Our starting design is an 87-residue helical minibinder, and its target is an acylphosphatase from the Terrabacteria group.

Target sequence: MTGLTRIHAVVTGRVQGVGFRWATLETAERLGLAGWVRNRADGSVELEAQGSPAALDQLRAFLAEGPSWARVDGVAVEERAVREGDAGFTVR

Starting design: GEEALEAARAFARLFLEAAEAGDRRKAFFYSDSLNAVKLAIRDSGLSEEERRRLLRGFREIVRRAIRVLKRKVDDPDLIRDGENLLN

Structure prediction before any mutation:
Amino acid sequence: MTGLTRIHAVVTGRVQGVGFRWATLETAERLGLAGWVRNRADGSVELEAQGSPAALDQLRAFLAEGPSWARVDGVAVEERAVREGDAGFTVR
Amino acid sequence: GEEALEAARAFARLFLEAAEAGDRRKAFFYSDSLNAVKLAIRDSGLSEEERRRLLRGFREIVRRAIRVLKRKVDDPDLIRDGENLLN
């Protein structure tokens, strides 16, 4: 067993229009994570990411800081069921 | 103020060009650029009246772009991303 975990996260603050989705994509690709990231209508950034717990810990550290022009006010994370065969990370 | 709307028109054109070319990454980049213009207007030191005027102009630019997008490109994610700009 690979020991995969999947998370759902919502990032709040000044997080849209500051390159957040692109920085998330770059980070997720570097970490080998599967999933997606999108802007929500309420101004937050929403994502799901799947991979090793160690890779997800690194992603969470990135989300808490964000790219240099972002101001992250909060990151809400919930575990989700692993999606068998999920690969690649996309912007929506 | 008028510079913001000029930027929005330019980014809307680039957004549509990328979407029509099937370049999804570039299309999402220009959608994010439009979002940055919206936020710059909202966070400006302009009067409440001028901010409202500029945001109305911004929304009209975006609505026009979305109508074109729906006619020419079948991409629900891009359409939704564009529609989020209207909030």

Every structure and binding outcome here is a prediction, with no experimental measurement behind it.

The binder sits on the target through two helices. On helix 2, Arg25, Phe28 and Phe29 gather around target Trp22, and Phe28 also reaches target Val91 and Arg92. Binder Arg25, Asp32 and Asp43 form salt bridges with target Glu29, Arg21 and Arg14, respectively, while binder Asn35 and Ala36 meet the target loop at Gln16 and Gly17. On helix 4, Asp77 rests against target Arg92, Arg80 lies beside the like-charged target Arg38, Asp81 pairs with target Arg21, and Asn84 meets target Asn39 and Ala41.

We compare each variant with the parent sequence, meaning the best design so far.

## Variant 1: Ala10Glu, Gly82Leu, Asn84Arg

Versus the parent sequence, Ala10Glu with Gly82Leu and Asn84Arg is predicted to bind far worse. Of the original residues, only Asn84 touches the target steadily, hydrogen bonding to the Asn39 backbone and resting on Ala41. The variant cannot be placed reliably, so we cannot say which substitution is responsible.

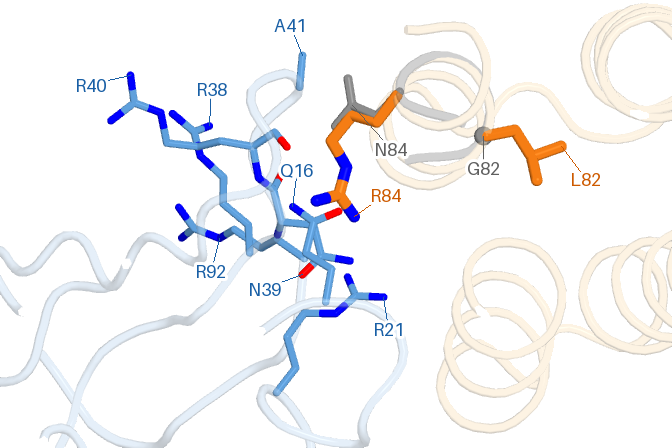
Asn84Arg and Gly82Leu are overlaid on the parent's pose, old side chains gray and new ones orange, with target residues including Arg21, Asn39 and Ala41 in blue. In every panel, a dashed line is a polar contact in that particular model; a bond that most other predictions lack is treated as absent in the text.

## Variant 2: Asp43Trp

After Asp43Trp, the binder is expected to bind far more loosely. Tryptophan cannot replace the salt bridge from this helix 2 aspartate to target Arg14. That loss is a plausible cause, though we have no dependable complex to inspect.

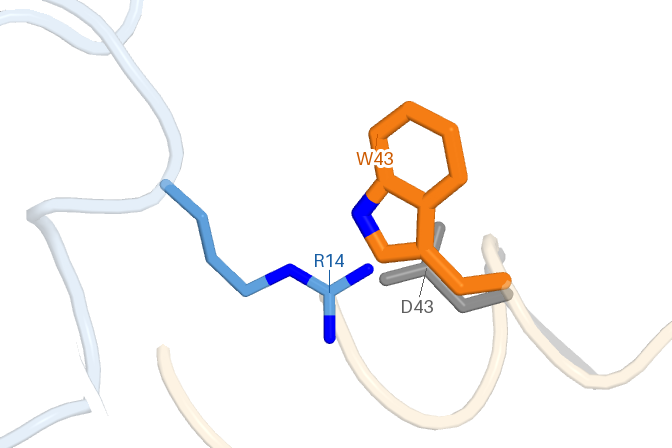
Asp43Trp is overlaid on the parent's pose beside target Arg14.

## Variant 3: Arg25Lys, Ala36Lys, Asp43Asn

In this binder, Arg25Lys, Ala36Lys and Asp43Asn together sharply reduce predicted binding. No clear binding arrangement emerges, and all three helix 2 substitutions are suspects. Lys25 keeps a charge for target Glu29 but lacks arginine's flat end group to lay against target Trp22. Lys36 may crowd target Gly17, and Asn43 has no charge to offer target Arg14.

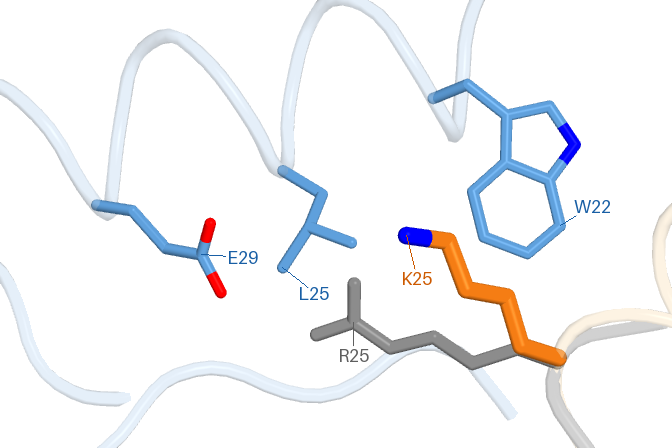
Arg25Lys is overlaid on the parent's pose near target Trp22, Leu25 and Glu29.

## Variant 4: Asn84Ile

Next comes Asn84Ile: by prediction, a better binder. On helix 4, asparagine hydrogen bonds to the backbone of target Asn39 and touches Ala41. Isoleucine gives up that bond and lies against target Asn39, Arg40 and Ala41. Broader nonpolar contact apparently outweighs one hydrogen bond here. We carry Ile84 forward.

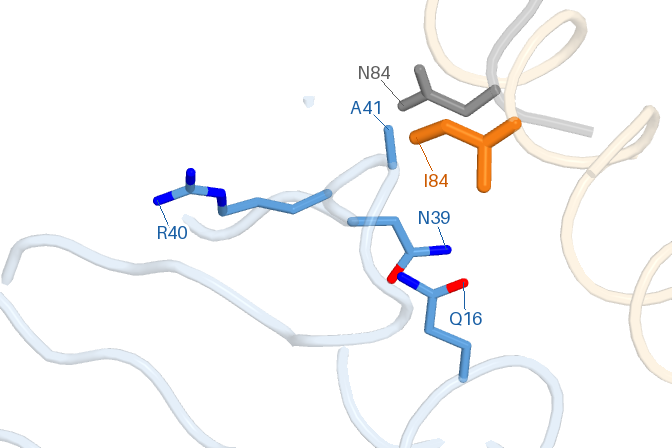
Asn84Ile is shown with target Gln16, Asn39, Arg40 and Ala41.

## Variant 5: Leu55Trp

Against this new parent sequence, Leu55Trp is predicted to bind far worse. Leu55, on helix 3, has no lasting contact with the target, and the variant's placement is uncertain, so contacts do not explain the result. Perhaps the bulky ring disturbs the binder's own fold.

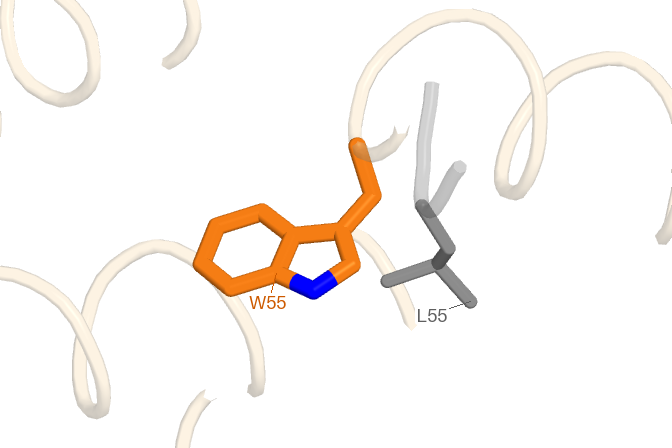
Leu55Trp is overlaid on the parent's pose, with no target residue near enough to draw.

## Variant 6: Ala18Tyr, Val68Glu, Ile84Glu

After Ala18Tyr, Val68Glu and Ile84Glu, we expect much looser binding. Ala18 on helix 1 and Val68 on helix 3 make no steady target contact, whereas Glu84 puts a charge where isoleucine covers target Asn39 through Ala41. Burying a charge is costly, but without a trustworthy complex or separate substitutions, we cannot divide the blame.

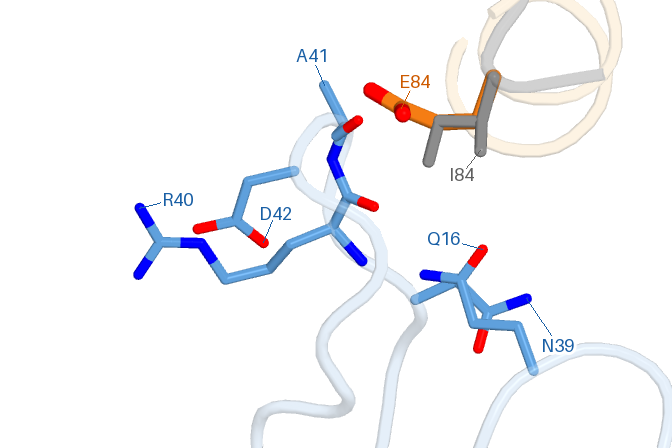
Ile84Glu is overlaid on the parent's pose near target Asn39, Arg40, Ala41 and Asp42.

## Variant 7: Ile84Gln

Here Ile84Gln alone greatly reduces computed binding, and the binder has no well-defined position. Glutamine is neutral, so it takes no charge to upset this site. Longer than asparagine and more polar than isoleucine, it may reproduce neither one's fit against target Asn39 and Ala41.

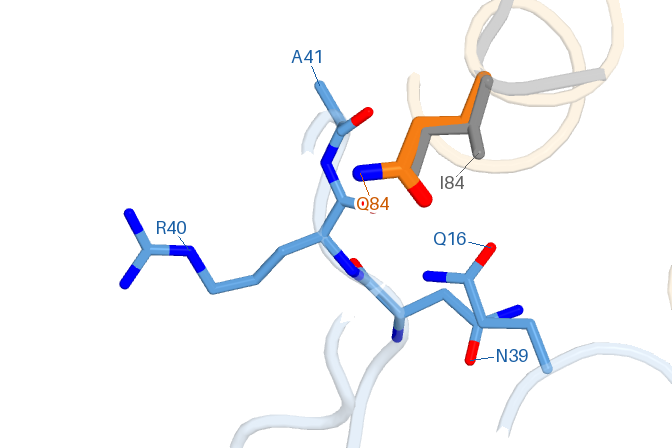
Ile84Gln is overlaid on the parent's pose near target Gln16, Asn39, Arg40 and Ala41.

## Variant 8: Phe28Trp

Now Phe28Trp: a far worse binder in the prediction. On helix 2, Phe28 nestles among target Trp22, Val91 and Arg92. Tryptophan is also aromatic, but its double ring may be too large for that space. This remains an inference, since the variant has no reliable bound structure.

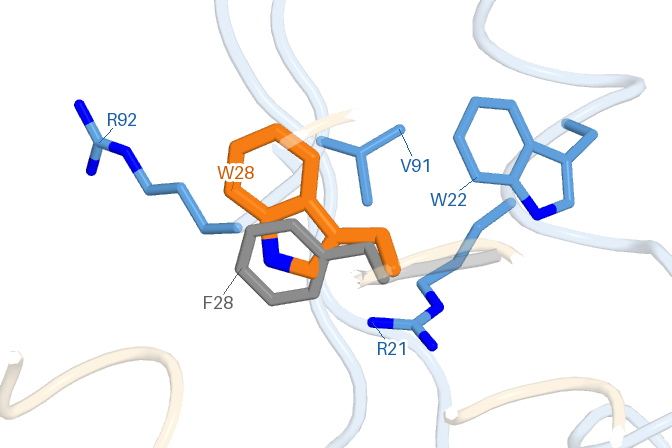
Phe28Trp is overlaid on the parent's pose among target Arg21, Trp22, Val91 and Arg92.

## Variant 9: Asn35His

Versus the parent sequence, Asn35His is predicted to bind better. In the current parent, Asn35 on helix 2 rests only against target Gly17, while histidine covers both Gln16 and Gly17. A flat ring plausibly suits this loop, where glycine leaves the backbone exposed. His35 joins Ile84 in the parent sequence.

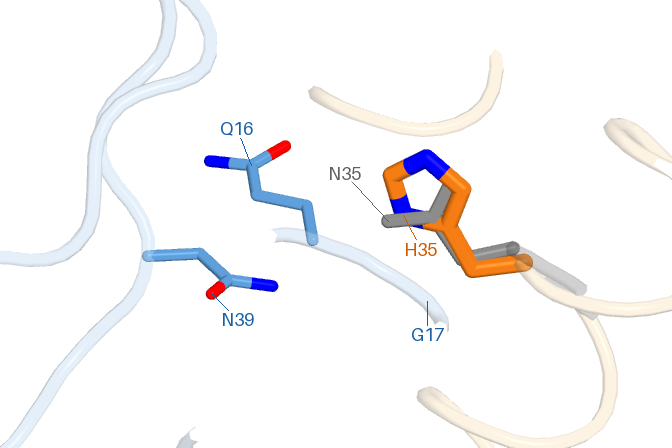
Asn35His is shown with target Gln16, Gly17 and Asn39.

## Variant 10: Leu39Tyr

After Leu39Tyr, the binder is expected to hold on far more loosely. Binder Leu39, one turn further along helix 2, sits against target Gly17, whereas tyrosine only grazes target Gln16. In this setting, the larger side chain seems to surrender useful packing for little return.

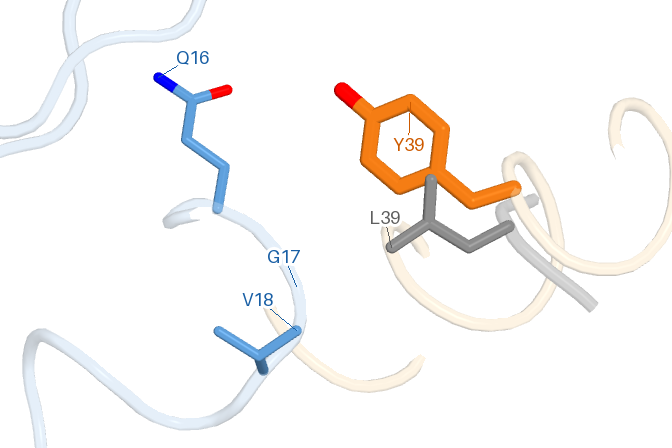
Leu39Tyr is shown with target Gln16, Gly17 and Val18.

## Variant 11: Phe28Tyr, Asp32Asn, Ala36Gly

In this binder, Phe28Tyr, Asp32Asn and Ala36Gly cut predicted binding sharply, leaving no credible complex. Tyr28 adds a hydroxyl to the ring that meets target Val91 and Arg92. Asn32 removes the charge paired with target Arg21. Ala36 only brushes target Gly17, but glycine can weaken a helix. Any of these could contribute.

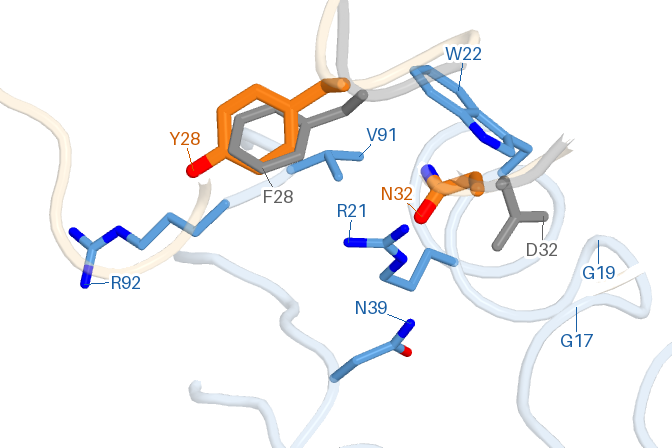
Asp32Asn and Phe28Tyr are overlaid on the parent's pose near target Arg21, Trp22, Val91 and Arg92.

## Variant 12: Asp32Ile

Then Asp32Ile by itself: a much poorer binder, as computed. The parent's aspartate forms a salt bridge with target Arg21, while the variant cannot be positioned with confidence. A branched, nonpolar side chain presumably fits badly in this polar spot, through its shape, its lack of charge or both.

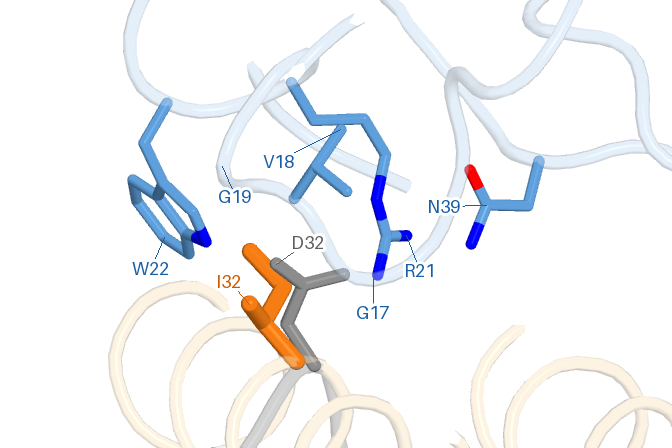
Asp32Ile is overlaid on the parent's pose near target Gly17, Gly19, Arg21 and Trp22.

## Variant 13: Phe29Val, His35Tyr, Gly82Val

Compared with the parent sequence, Phe29Val with His35Tyr and Gly82Val is predicted to bind far worse. Their own contacts do not explain it: Val29 still meets target Trp22, Tyr35 still covers target Gln16 and Gly17, and position 82 still has no steady target partner. Elsewhere, binder Leu39 leaves target Gly17, and binder Asn87 loses a hydrogen bond to the backbone of target Ala41. The combination may shift how the helices sit.

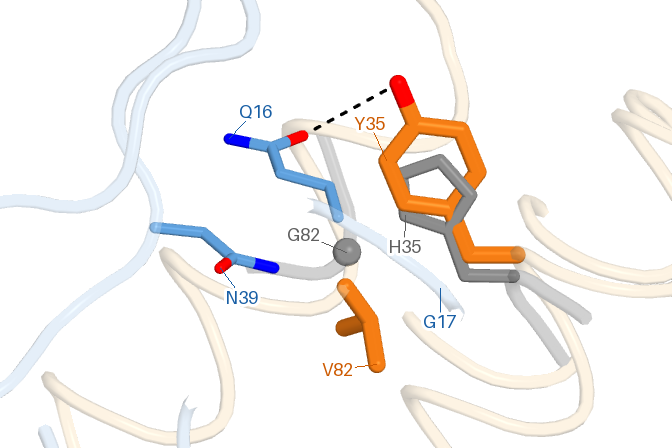
His35Tyr and Gly82Val are shown with target Gln16, Gly17 and Asn39.

## Variant 14: His35Tyr, Leu39Tyr, Asp77Trp

After His35Tyr, Leu39Tyr and Asp77Trp, the binder is expected to bind more tightly. Position 35 keeps target Gln16 and trades Gly17 for Asn39. Binder position 39 moves from target Gly17 to Gln16, where tyrosine both packs and hydrogen bonds. On helix 4, Trp77 offers a broad ring to target Arg92, which the aspartate hardly reaches in the parent.

The neighbours adjust too. Binder Arg24 gains a hydrogen bond to the backbone of target Val91, and binder Ser31 gains one to target Arg21. Binder Asp32 loses its salt bridge to Arg21 and settles against target Gly17. Binder Ile84 and Asn87 let go of target Asn39 and Ala41, respectively.

Notice that both tyrosines appear in earlier losing variants, which suggests that their value depends on context. We carry all three substitutions forward, without crediting any one from this comparison.

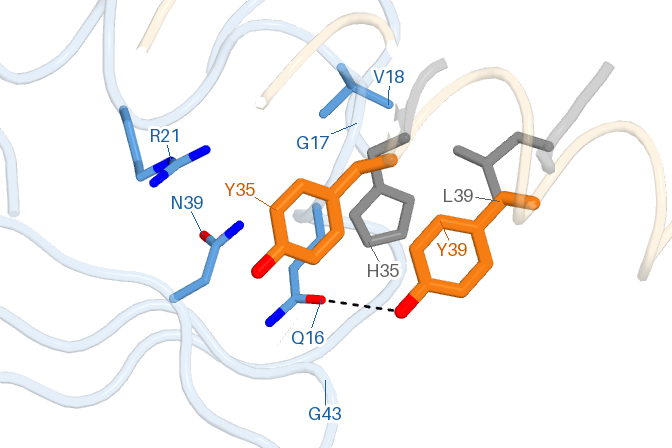
His35Tyr and Leu39Tyr are shown with target Gln16, Gly17, Arg21 and Asn39.

## Variant 15: Glu6Arg

In this binder, Glu6Arg leaves predicted binding about the same. Neither side chain engages the target steadily from helix 1, which may be why reversing the charge matters so little. We keep Glu6.

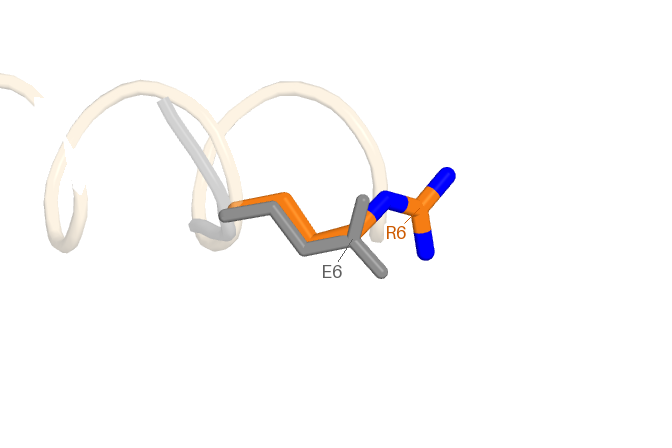
Glu6Arg is shown, with no target residue near enough to draw.

## Variant 16: Tyr35His

Now the reversal Tyr35His: a far worse binder, by prediction. Histidine hydrogen bonds to target Asn39 but loses tyrosine's packing against Gln16 and Asn39. Binder Ile84 regains target Asn39, while binder Ser31 loses its bond to target Arg21. This variant isolates position 35, and we can infer that the larger ring matters in this parent. Tyr35 stays.

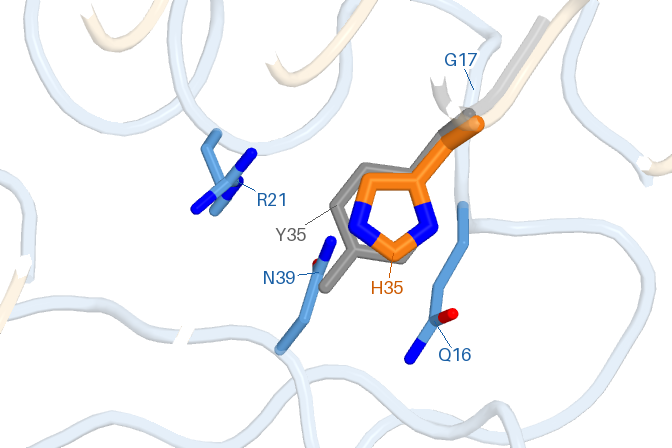
Tyr35His is shown with target Gln16, Gly17, Arg21 and Asn39.

## Variant 17: Phe29Tyr

Versus the parent sequence, Phe29Tyr is predicted to bind about equally well. By now, Phe29 on helix 2 has no steady target contact. Tyrosine reaches target Trp22, but binder Arg24 loses its hydrogen bond to target Val91. The two effects may cancel, and we keep Phe29.

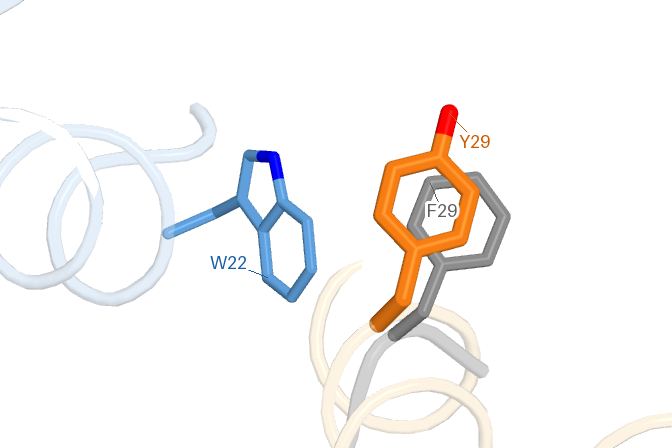
Phe29Tyr is shown beside target Trp22.

## What this target wants

The best design overall is variant 14, carrying Asn35Tyr, Leu39Tyr, Asp77Trp and Asn84Ile. It is predicted to bind far better than the starting design, with a confidently modelled interface.

Final design: GEEALEAARAFARLFLEAAEAGDRRKAFFYSDSLYAVKYAIRDSGLSEEERRRLLRGFREIVRRAIRVLKRKVDDPWLIRDGEILLN

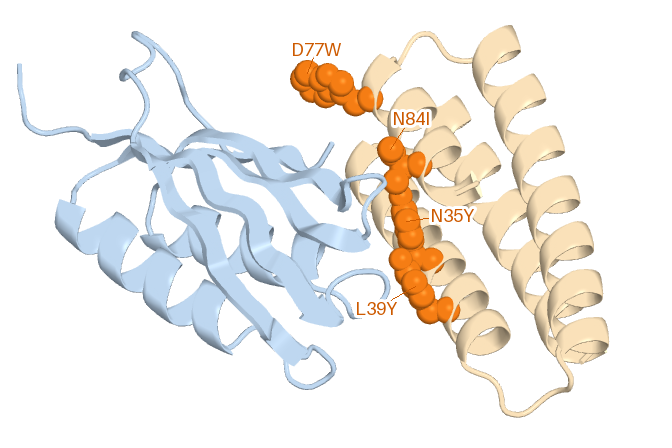
The whole final complex shows the target in pale blue and the binder in pale orange, with side chains that differ from the start as orange spheres.

The predictions favor aromatic rings along the target's Gln16 loop. Tyrosine at binder position 35 has the most direct support, while tyrosine at 39 succeeds only alongside Tyr35 and Trp77, whose ring meets target Arg92. At binder position 84, they favor nonpolar isoleucine against target Arg40 and Ala41.

On helix 2, they favor keeping the phenylalanine at 28 against target Val91 and Arg92, and the small, polar Asp32, which ends up hydrogen bonded to the backbone of target Gly19. Binder Arg25 and Asp81 supply salt bridges, Arg24, Ser31 and Arg80 supply hydrogen bonds, and Ala36 fits against target Gly17, though none of these six is tested alone.

The predictions argue against tryptophan at binder positions 28, 43 or 55, isoleucine at 32, and long polar side chains at 84. They also caution against judging a substitution apart from its neighbours, since the same side chain can sit differently once they change.